The target is a response regulator transcription factor from Alphaproteobacteria, possibly a single domain of the full protein. Its binding site spans two helices and the neighbouring loops and strand ends, with an acidic cluster beside exposed hydrophobic side chains.

Target sequence: MKQTATRNGNRILIVDDDDDFRQILSQQMQLHEGFVATQVATAADALRESRNNSYDFIILDVGLPDMDGREACRVMRRNGVTTPIIMLTGADTEVDTILGLDSGANDYVTKPFRIEVLLARIRALDH

Starting nanobody: QVQLQESGGGLVQPGGSLRLSCAASGTSIEDYILGWYRQAPGKERELVASILSNGTTNYAESVEGRFTISRDNVKNTLYLQMNSLKPEDTAMYYCRDFDTKSWGQGTQVTVSS

Backbone model:
């Protein structure tokens, strides 16, 4: 059974295939926003986590090894996941922005990004 | 696309100092998440230091207090100041942009008597 140490519904799922990057993000989410992070490296694991557990936020990278993160987002939405999702995208064009929004995500942050922007986007969606 | 080029490595005696540079081109590295990795012979690459856009730095326990990561946004360059070098710091050192997952080609640091 997973630890239930979360307070006030502050669980976040971080999906990115870079182990060090996920740990860096996890530390920032805990430090600045009080989240307890679950980290997964693949779209398959993200879909399993979103199906089996409740999360208050999801950070979802587009460039996952097994599936485009935008497609994973669409699958989550079809499966009834209503959790706020912020996509991390690798290109900042109108086409990539439109594709990100069509995925059912609540917002997107283009890479490379300032950590302050990501934190602000999370706070904006918390309401 | 960012291109990263490390320099500043070399042969140094134990207790010595080196400053590594990572020149970036193709895009500004201002406020990006950046890091230095190292790979000793026969070992996996390991994260040595990272710096975030908000100025937060993190260090591997083995180098804390001896290494300092910094960046110069005017020169578009990431630095690793390495003091009190030990033989176990001998490795190929790489810089990395975590946002685009780009790597440099590496610069060799050898700490030997």
């Amino acid at each position: 059974m997973k630890q239930t140490a979360t307070r006030n519904g502050n669980r976040i799922l971080i999906v990115d295939d870079d182990d060090d990057f996920r740990q860096i993000l996890s530390q920032q989410m805990q430090l600045h926003e009080g989240f307890v992070a679950t980290q997964v490296a693949t779209a398959a694991d993200a879909l399993r986590e979103s199906r089996n557990n409740s999360y208050d936020f999801i950070i979802l990278d587009v460039g996952l090894p097994d599936m485009d993160g935008r497609e994973a987002c669409r699958v989550m939405r079809r499966n009834g996941v209503t959790t706020p999702i912020i996509m991390l995208t690798g290109a900042d064009t109108e086409v990539d922005t439109i594709l990100g929004l069509d995925s059912g995500a609540n917002d997107y942050v283009t890479k490379p990004f300032r950590i302050e922007v990501l934190l602000a986007r999370i706070r904006a969606l918390d309401h | 696309q960012v291109q990263l080029q490390e320099s500043g490595g070399g042969l140094v005696q134990p207790g010595g100092s080196l400053r590594l540079s990572c020149a970036a081109s193709g895009t500004s590295i201002e406020d990006y998440i950046l890091g230095w990795y190292r790979q000793a012979p026969g070992k996996e690459r390991e994260l040595v230091a990272s710096i975030l856009s908000n100025g937060t730095t993190n260090y591997a326990e083995s180098v804390e207090g001896r290494f300092t990561i910094s960046r110069d946004n005017v020169k578009n360059t990431l630095y690793l100041q390495m003091n009190s070098l030990k033989p176990e710091d001998t490795a190929m050192y790489y810089c990395r942009d975590f946002d685009t997952k780009s790597w440099g080609q590496g610069t060799q640091v050898t700490v030997s008597s």

All structures and binding changes here come from a computational model that scores predicted interfaces, and none is measured. Numbering runs sequentially along each chain rather than following an antibody scheme. Each mutant is built on and compared with the reference, the best design so far. Changed residues belong to the nanobody, and the residues they touch belong to the target.

## Mutant 1

Asp31Asn and Tyr32Arg alter CDR1, where Asp31 forms a salt bridge with Arg114 and Tyr32 rests on Pro112. Asn58Tyr replaces a CDR2 residue that grazes Gln27. The mutant is far inferior by the score and has no reliable pose. Removing a negative charge and adding a positive one near the target's Arg114 may be unfavorable.

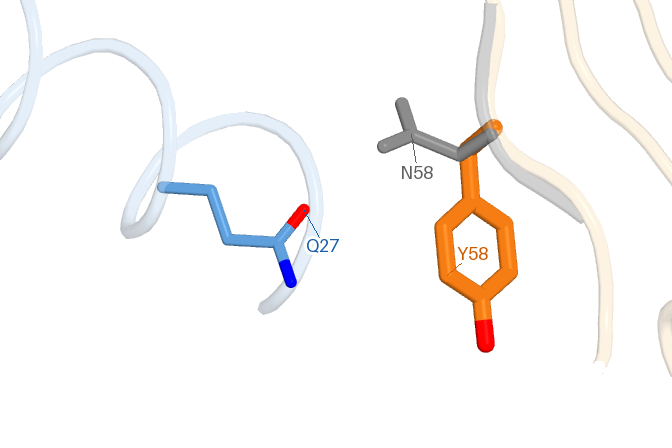
Asn58Tyr is overlaid on the reference pose near Gln27, with the old side chain gray, the new one orange and the target blue. Here and below, any dashes link polar atoms that lie close in one sampled model; some don't hold up in repeat predictions, and the text doesn't count them.

## Mutant 2

Tyr32Arg comes with two CDR3 changes, Arg96His and Asp99Ile. Tyr32 and Asp99 both touch Pro112, while Arg96 pairs with Asp18. Together they are predicted to diminish binding sharply, and the model cannot place the nanobody with confidence. Histidine, short and mostly neutral, is probably a poor partner for Asp18.

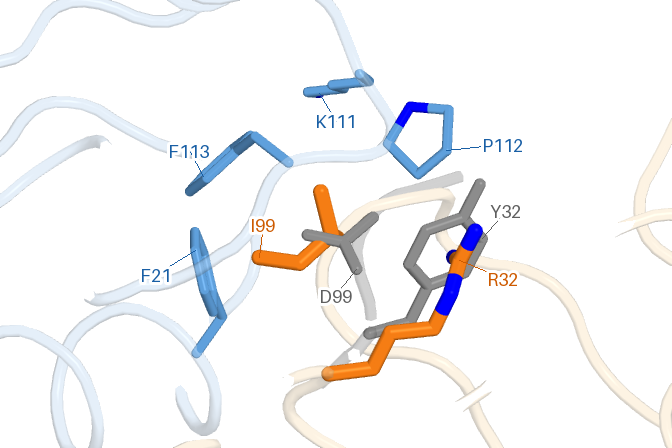
Asp99Ile and Tyr32Arg are shown with the target's Phe21, Lys111, Pro112 and Phe113.

## Mutant 3

Asp31Val removes the partner of Arg114. Ser53Asn replaces a CDR2 residue that touches Arg114 and hydrogen-bonds to Glu116 and the Ile115 backbone. Lys101Arg changes the CDR3 residue paired with Asp16 and Asp17. This mutant is superior by the score and becomes the reference.

Val31 lies against Pro112 and Arg114, and Asn53 trades the Glu116 bond for one to the Phe113 backbone, while the nanobody's Asn54 leaves Ile115. Arg101 adds a salt bridge to Asp61, despite approaching the positive Lys111. Its broad guanidinium group plausibly suits clustered carboxylates, though the gain belongs to all three changes together.

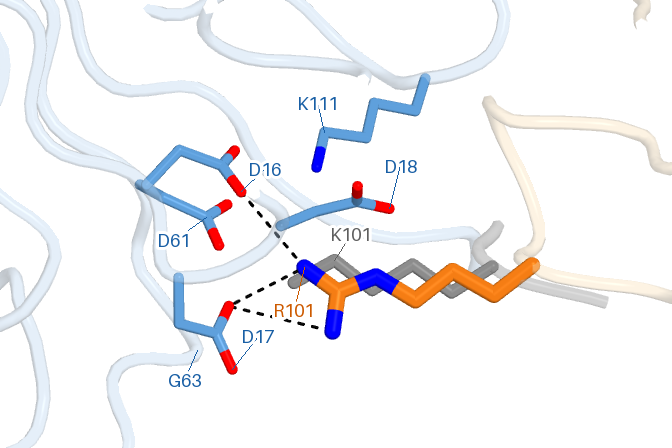
Lys101Arg is shown among the target's Asp16, Asp17, Asp18, Asp61 and Lys111.

## Mutant 4

Ser50Leu and Thr56Lys enlarge CDR2 residues that only brush Ile24 and Gln28, respectively. Phe98Leu replaces a CDR3 ring seated on Asp20, Phe21 and Ile24. Predicted binding is greatly diminished, with no dependable pose. The larger CDR2 side chains may crowd the helix just as position 98 covers less of it.

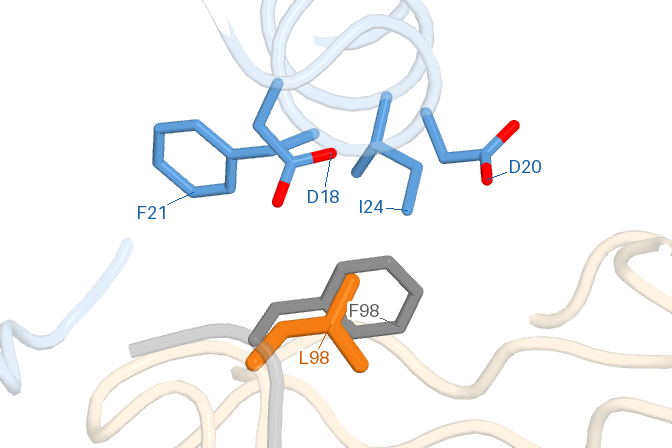
Phe98Leu is overlaid on the reference pose beside Asp20, Phe21 and Ile24.

## Mutant 5

Tyr32Leu, Ile33Leu and Phe98Tyr alter the contact with Pro112 and both side chains covering Phe21 and Ile24. By the score, the result is far inferior.

The pose shifts: Leu32 has no stable partner, Leu33 moves to Gln28 and Ile115, and Tyr98 sits on Phe21 and Phe113, bonding to the latter's backbone. The nanobody's Ser50 and Asn58 gain contacts, but its Glu30 and Val31 lose Arg114, and framework Tyr37 loses its bond to Asp20. The added hydroxyl may favor this poorer arrangement.

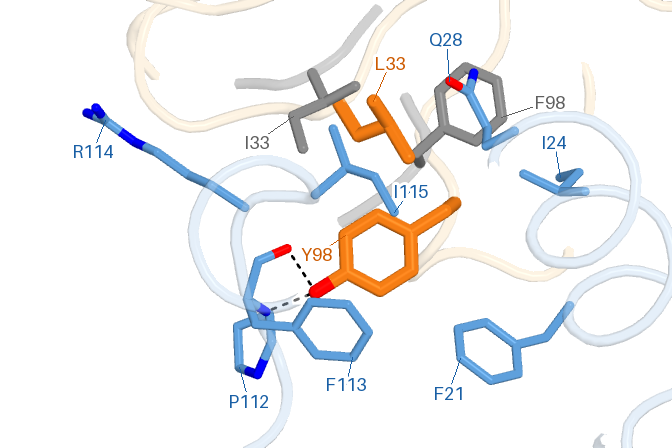
Phe98Tyr and Ile33Leu are shown near Phe21, Gln28, Phe113 and Ile115, with the reference overlaid on the new pose.

## Mutant 6

Ile33Leu, Leu52Arg and Arg101Thr are combined. Ile33 touches Phe21 and Ile24, Leu52 nestles among Ile24, Gln28 and Ile115, and Arg101 engages Asp16, Asp17 and Asp61. The set is predicted to diminish binding severely, and the pose is uncertain. A likely cause is putting charge on a hydrophobic patch while removing it from the acidic one.

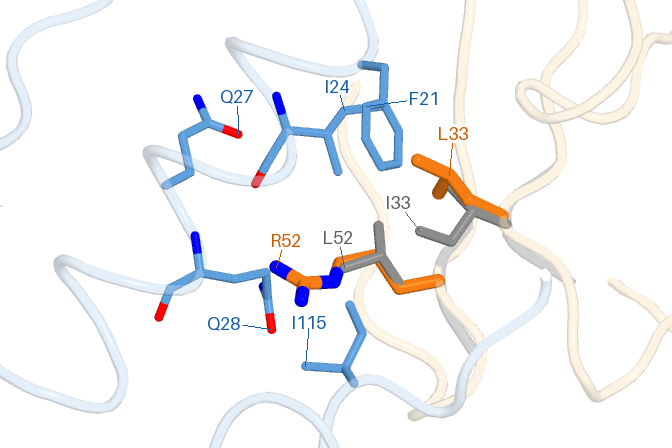
Leu52Arg and Ile33Leu are overlaid on the reference pose near Phe21, Ile24, Gln28 and Ile115.

## Mutant 7

Val31Trp and Tyr32Leu change the residues on Pro112, the first also touching Arg114, while Arg101Tyr replaces the partner of three aspartates. The score marks this mutant far inferior, and no convincing pose emerges. Tyrosine cannot form salt bridges, and tryptophan may be too bulky at position 31.

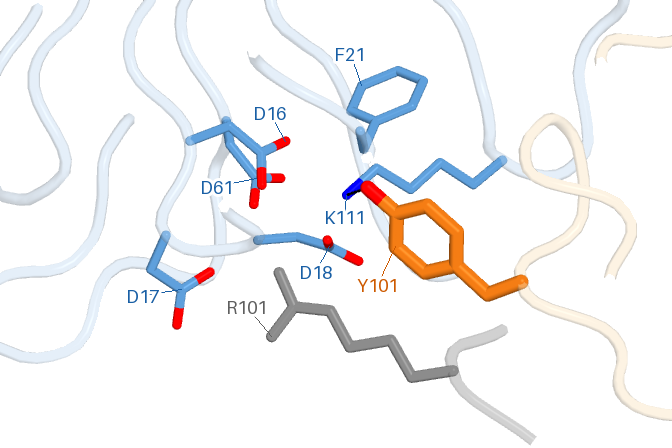
Arg101Tyr is shown with the target's Asp16, Asp17, Asp61 and Lys111.

## Mutant 8

Arg101Tyr, at the aspartate cluster, now accompanies Tyr32Met at Pro112 and Thr56Asn at the edge of Gln28. Binding is again predicted to diminish greatly, with the placement unresolved. The lost charge is a shared suspect, although both mutants also change Tyr32.

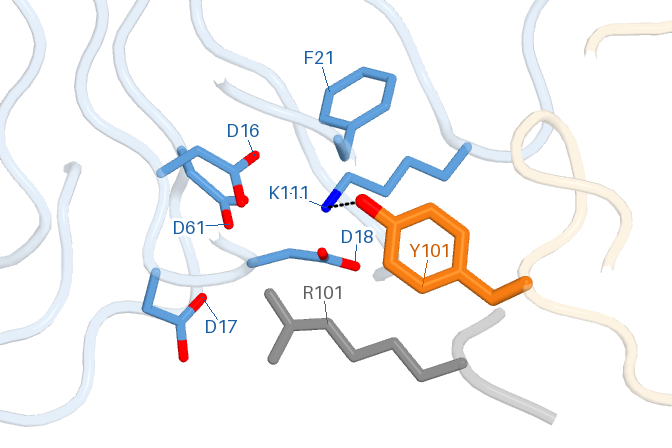
Arg101Tyr is drawn beside Asp16, Asp17, Asp18 and Asp61 of the target.

## Mutant 9

Val31Asp and Asn53Ser restore starting residues along the Pro112 to Ile115 stretch, and Phe98Leu replaces the ring on Asp20, Phe21 and Ile24. The score is essentially unchanged, and the reference stays.

Asp31 regains Arg114's salt bridge and Ser53 its Glu116 bond, while the nanobody's Asn54 settles on Ile115 and Glu116. Leu98 keeps Asp20 and Phe21 but misses Ile24. Leucine is thus tolerable here, which points suspicion in mutant 4 toward its CDR2 changes.

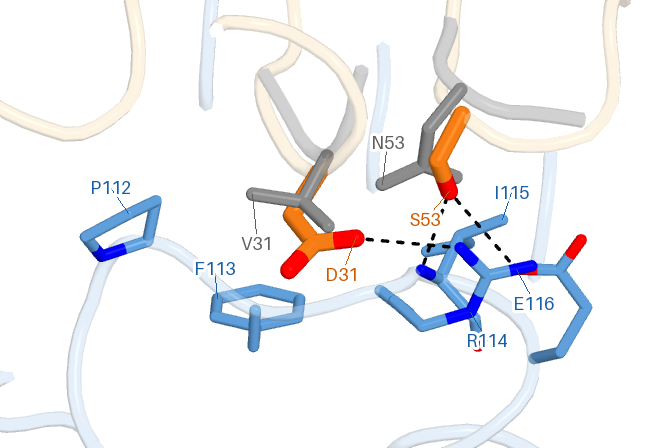
Asn53Ser and Val31Asp are shown along the target's Pro112 to Glu116.

## Mutant 10

Tyr32Ile, Ile33Tyr and Leu52Met reshape the side chains that cover Pro112, Phe21, Ile24, Gln28 and Ile115. This combination is much inferior by the score and lacks a trustworthy pose. All remain largely hydrophobic, so shape may be the problem, particularly the bulk at position 33.

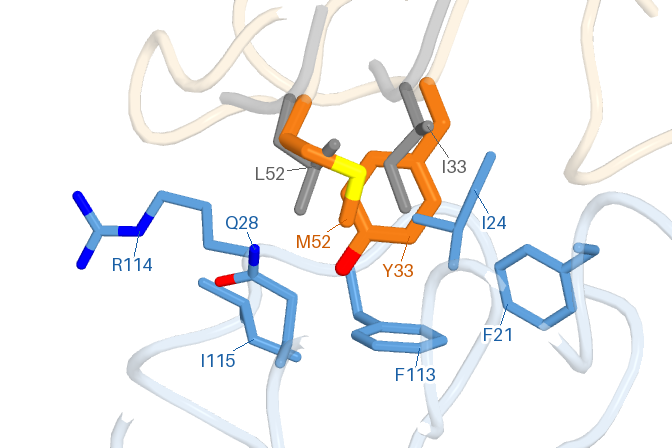
Ile33Tyr and Leu52Met are shown with the target's Phe21, Ile24, Gln28 and Ile115.

## Mutant 11

Tyr32Trp enlarges the ring on Pro112, Asn53Trp replaces the amide bonded to the Phe113 and Ile115 backbone, and Phe98His alters the ring on Asp20, Phe21 and Ile24. The model predicts much diminished binding and finds no firm pose. Tryptophan probably cannot reproduce those close backbone bonds, and histidine offers less nonpolar surface.

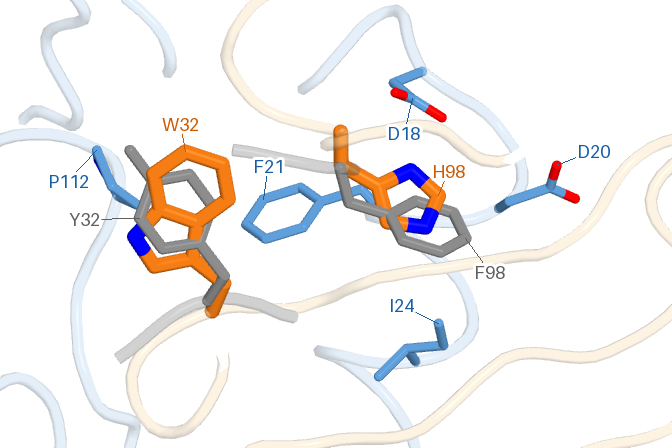
Phe98His and Tyr32Trp are shown near the target's Asp20, Phe21, Ile24 and Pro112.

## Mutant 12

Tyr32Ser and Ile33Val shorten residues touching Pro112, Phe21 and Ile24, and Arg96Lys swaps the partner of Asp18. The mutant proves far inferior by the score, without a credible pose. Thinner packing may be responsible, or lysine may miss the geometry arginine provides.

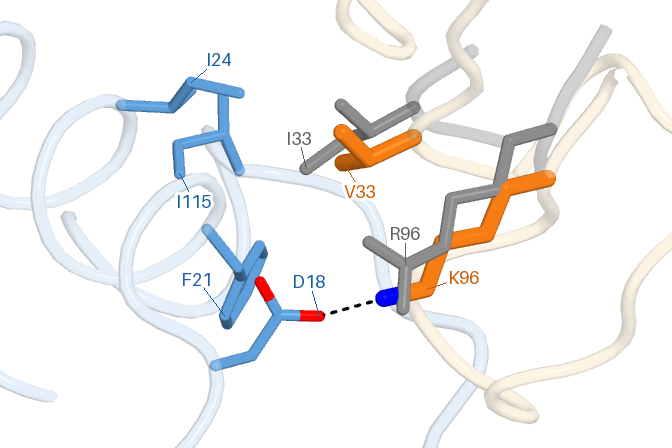
Ile33Val and Arg96Lys are shown with the target's Asp18, Phe21 and Ile24.

## Mutant 13

Leu52Thr shrinks the residue on Ile24, Gln28 and Ile115. Asn54His replaces its CDR2 neighbour, bonded to Gln28, and Asp99Ile replaces an acid on Pro112. These changes are predicted to diminish binding substantially.

Ile99 spreads over Phe21, Lys111, Pro112 and Phe113, and His54 meets Ile115 and bonds to Glu116. However, Thr52 only skims Ile24 and Gln28, and the nanobody's Asn53 loses both backbone bonds and Arg114. The loosening of CDR2 probably outweighs the new contacts.

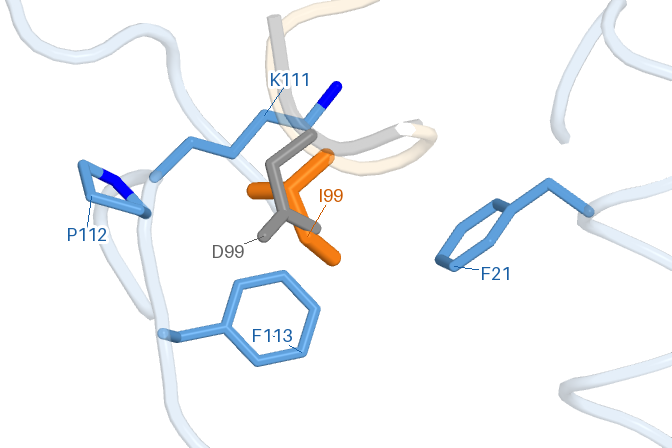
Asp99Ile is shown beside the target's Phe21, Lys111, Pro112 and Phe113.

## Mutant 14

Tyr32Ile changes the Pro112 contact, Asn53Gln lengthens the backbone-bonding amide, and Arg101Lys restores the starting residue at the aspartates. The score finds it far inferior, and its pose is unreliable. Lysine supports an interface in the starting design, so the other two changes are likelier causes.

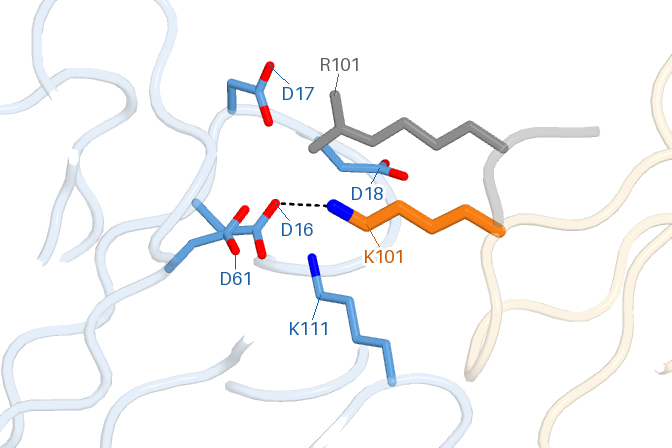
Arg101Lys is shown among the target's Asp16, Asp17, Asp61 and Lys111.

## Mutant 15

Asn53Ser alters the residue bonded to the Phe113 and Ile115 backbone, Thr56Ser trims one grazing Gln28, and Asp99Phe replaces the acid on Pro112. The mutant is predicted to boost binding greatly and becomes the reference.

Phe99 covers Phe21, Lys111, Pro112 and Phe113. Ser56 bonds to Gln28, and Ser53 to Glu116 and the Ile115 backbone. The nanobody's Asn54 gains Ile115 and Glu116, while its Arg101 draws away from Asp61 and Lys111. A ring plausibly suits this largely nonpolar patch better than a carboxylate. Ile99 reaches the same residues in mutant 13, however, so covering them is not sufficient by itself.

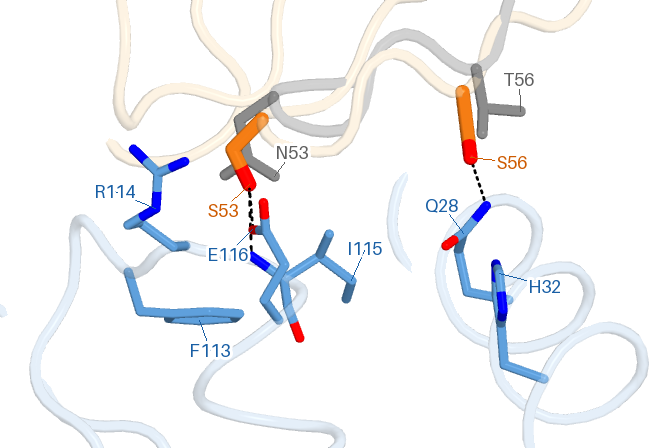
Asn53Ser and Thr56Ser are shown near the target's Gln28, Arg114, Ile115 and Glu116.

## Mutant 16

Ser50Ala changes a marginal contact with Ile24, Ser56Phe replaces the hydroxyl bonded to Gln28, and Arg101Phe replaces the partner of Asp16 and Asp17. The outcome is inferior by the score. Ala50 stays marginal, Phe56 reaches the target's Leu31 and His32, and Phe101 merely brushes Asp18. The new packing apparently does not repay the lost salt bridges and hydrogen bond.

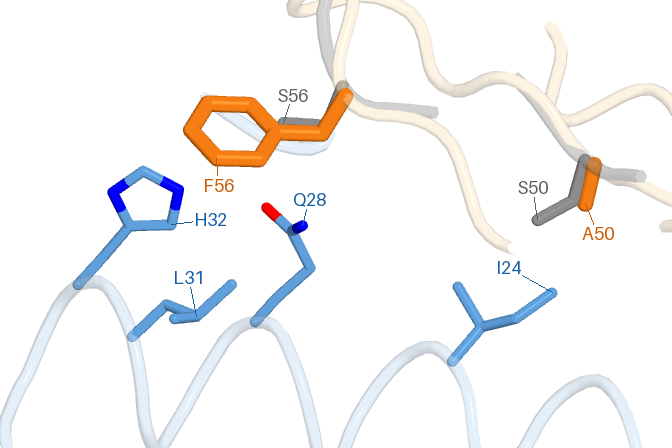
Ser56Phe and Ser50Ala are shown with the target's Ile24, Gln28, Leu31 and His32.

## Mutant 17

Val31Ile enlarges a residue now touching Pro112, Phe113 and Arg114, and Tyr32Leu replaces the ring on Pro112. Ser53Asn changes the residue bonded to Glu116 and the Ile115 backbone. The trio is predicted to boost binding and is carried forward.

Ile31 keeps Pro112 and Arg114, Leu32 scarcely reaches Pro112, and Asn53 again bonds to the Phe113 and Ile115 backbone. The nanobody's Ile33 moves from Phe21 and Ile24 to Ile115, and its Asn54 leaves Glu116. These contacts do not clearly explain the gain. Tyr32 is evidently replaceable in this setting, perhaps because the nanobody's Phe99 now covers Pro112.

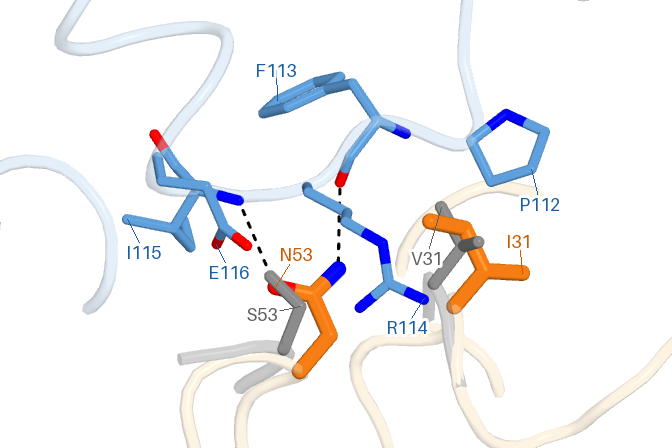
Ser53Asn and Val31Ile are shown along the target's Pro112 to Glu116.

## The resulting design

Mutant 17 is the best overall, far superior to the start by the score and with a confidently predicted interface. It carries Asp31Ile, Tyr32Leu, Ser53Asn, Thr56Ser, Asp99Phe and Lys101Arg.

Final nanobody: QVQLQESGGGLVQPGGSLRLSCAASGTSIEILILGWYRQAPGKERELVASILNNGSTNYAESVEGRFTISRDNVKNTLYLQMNSLKPEDTAMYYCRDFFTRSWGQGTQVTVSS

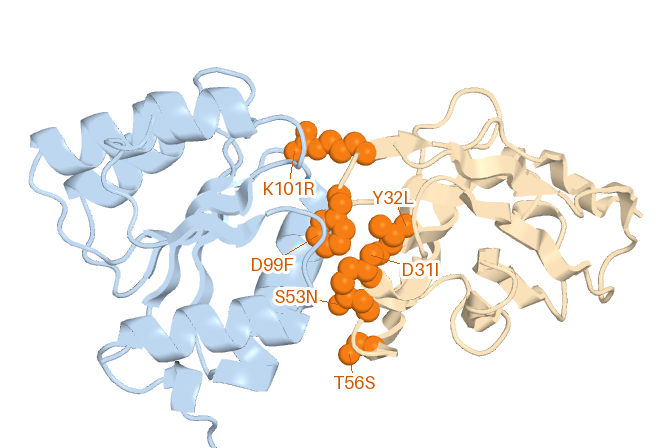
The final complex shows the target in pale blue, the nanobody in pale orange and the side chains that differ from the start as orange spheres.

## What the predictions favor

No change is tested alone, so these preferences are inferences. The predictions favor positive charge at the target's acidic cluster, with nanobody Arg96 on Asp18 and Arg101 on Asp16, Asp17 and Asp61. Beside it they favor hydrophobic cover: Phe98 on Asp20, Phe21 and Ile24, Phe99 on Phe21 and Lys111 to Phe113, and Leu52 on Ile24, Gln28 and Ile115. Isoleucine suits position 33, and valine or isoleucine suits position 31.

Small polar side chains fit the rim. Asparagine or serine at position 53 bonds to the target's backbone, the nanobody's Asn54 and Asn58 bond to Gln28 and Gln27, and its framework Tyr37 and Leu47 hold Asp20.

The combinations to avoid are those that remove the charge at 96 or 101, replace Ile33 or Leu52, lengthen residue 53, or put a more polar ring at 98. Position 32 calls for caution, since the only favorable mutant that changes it already has Phe99 in place.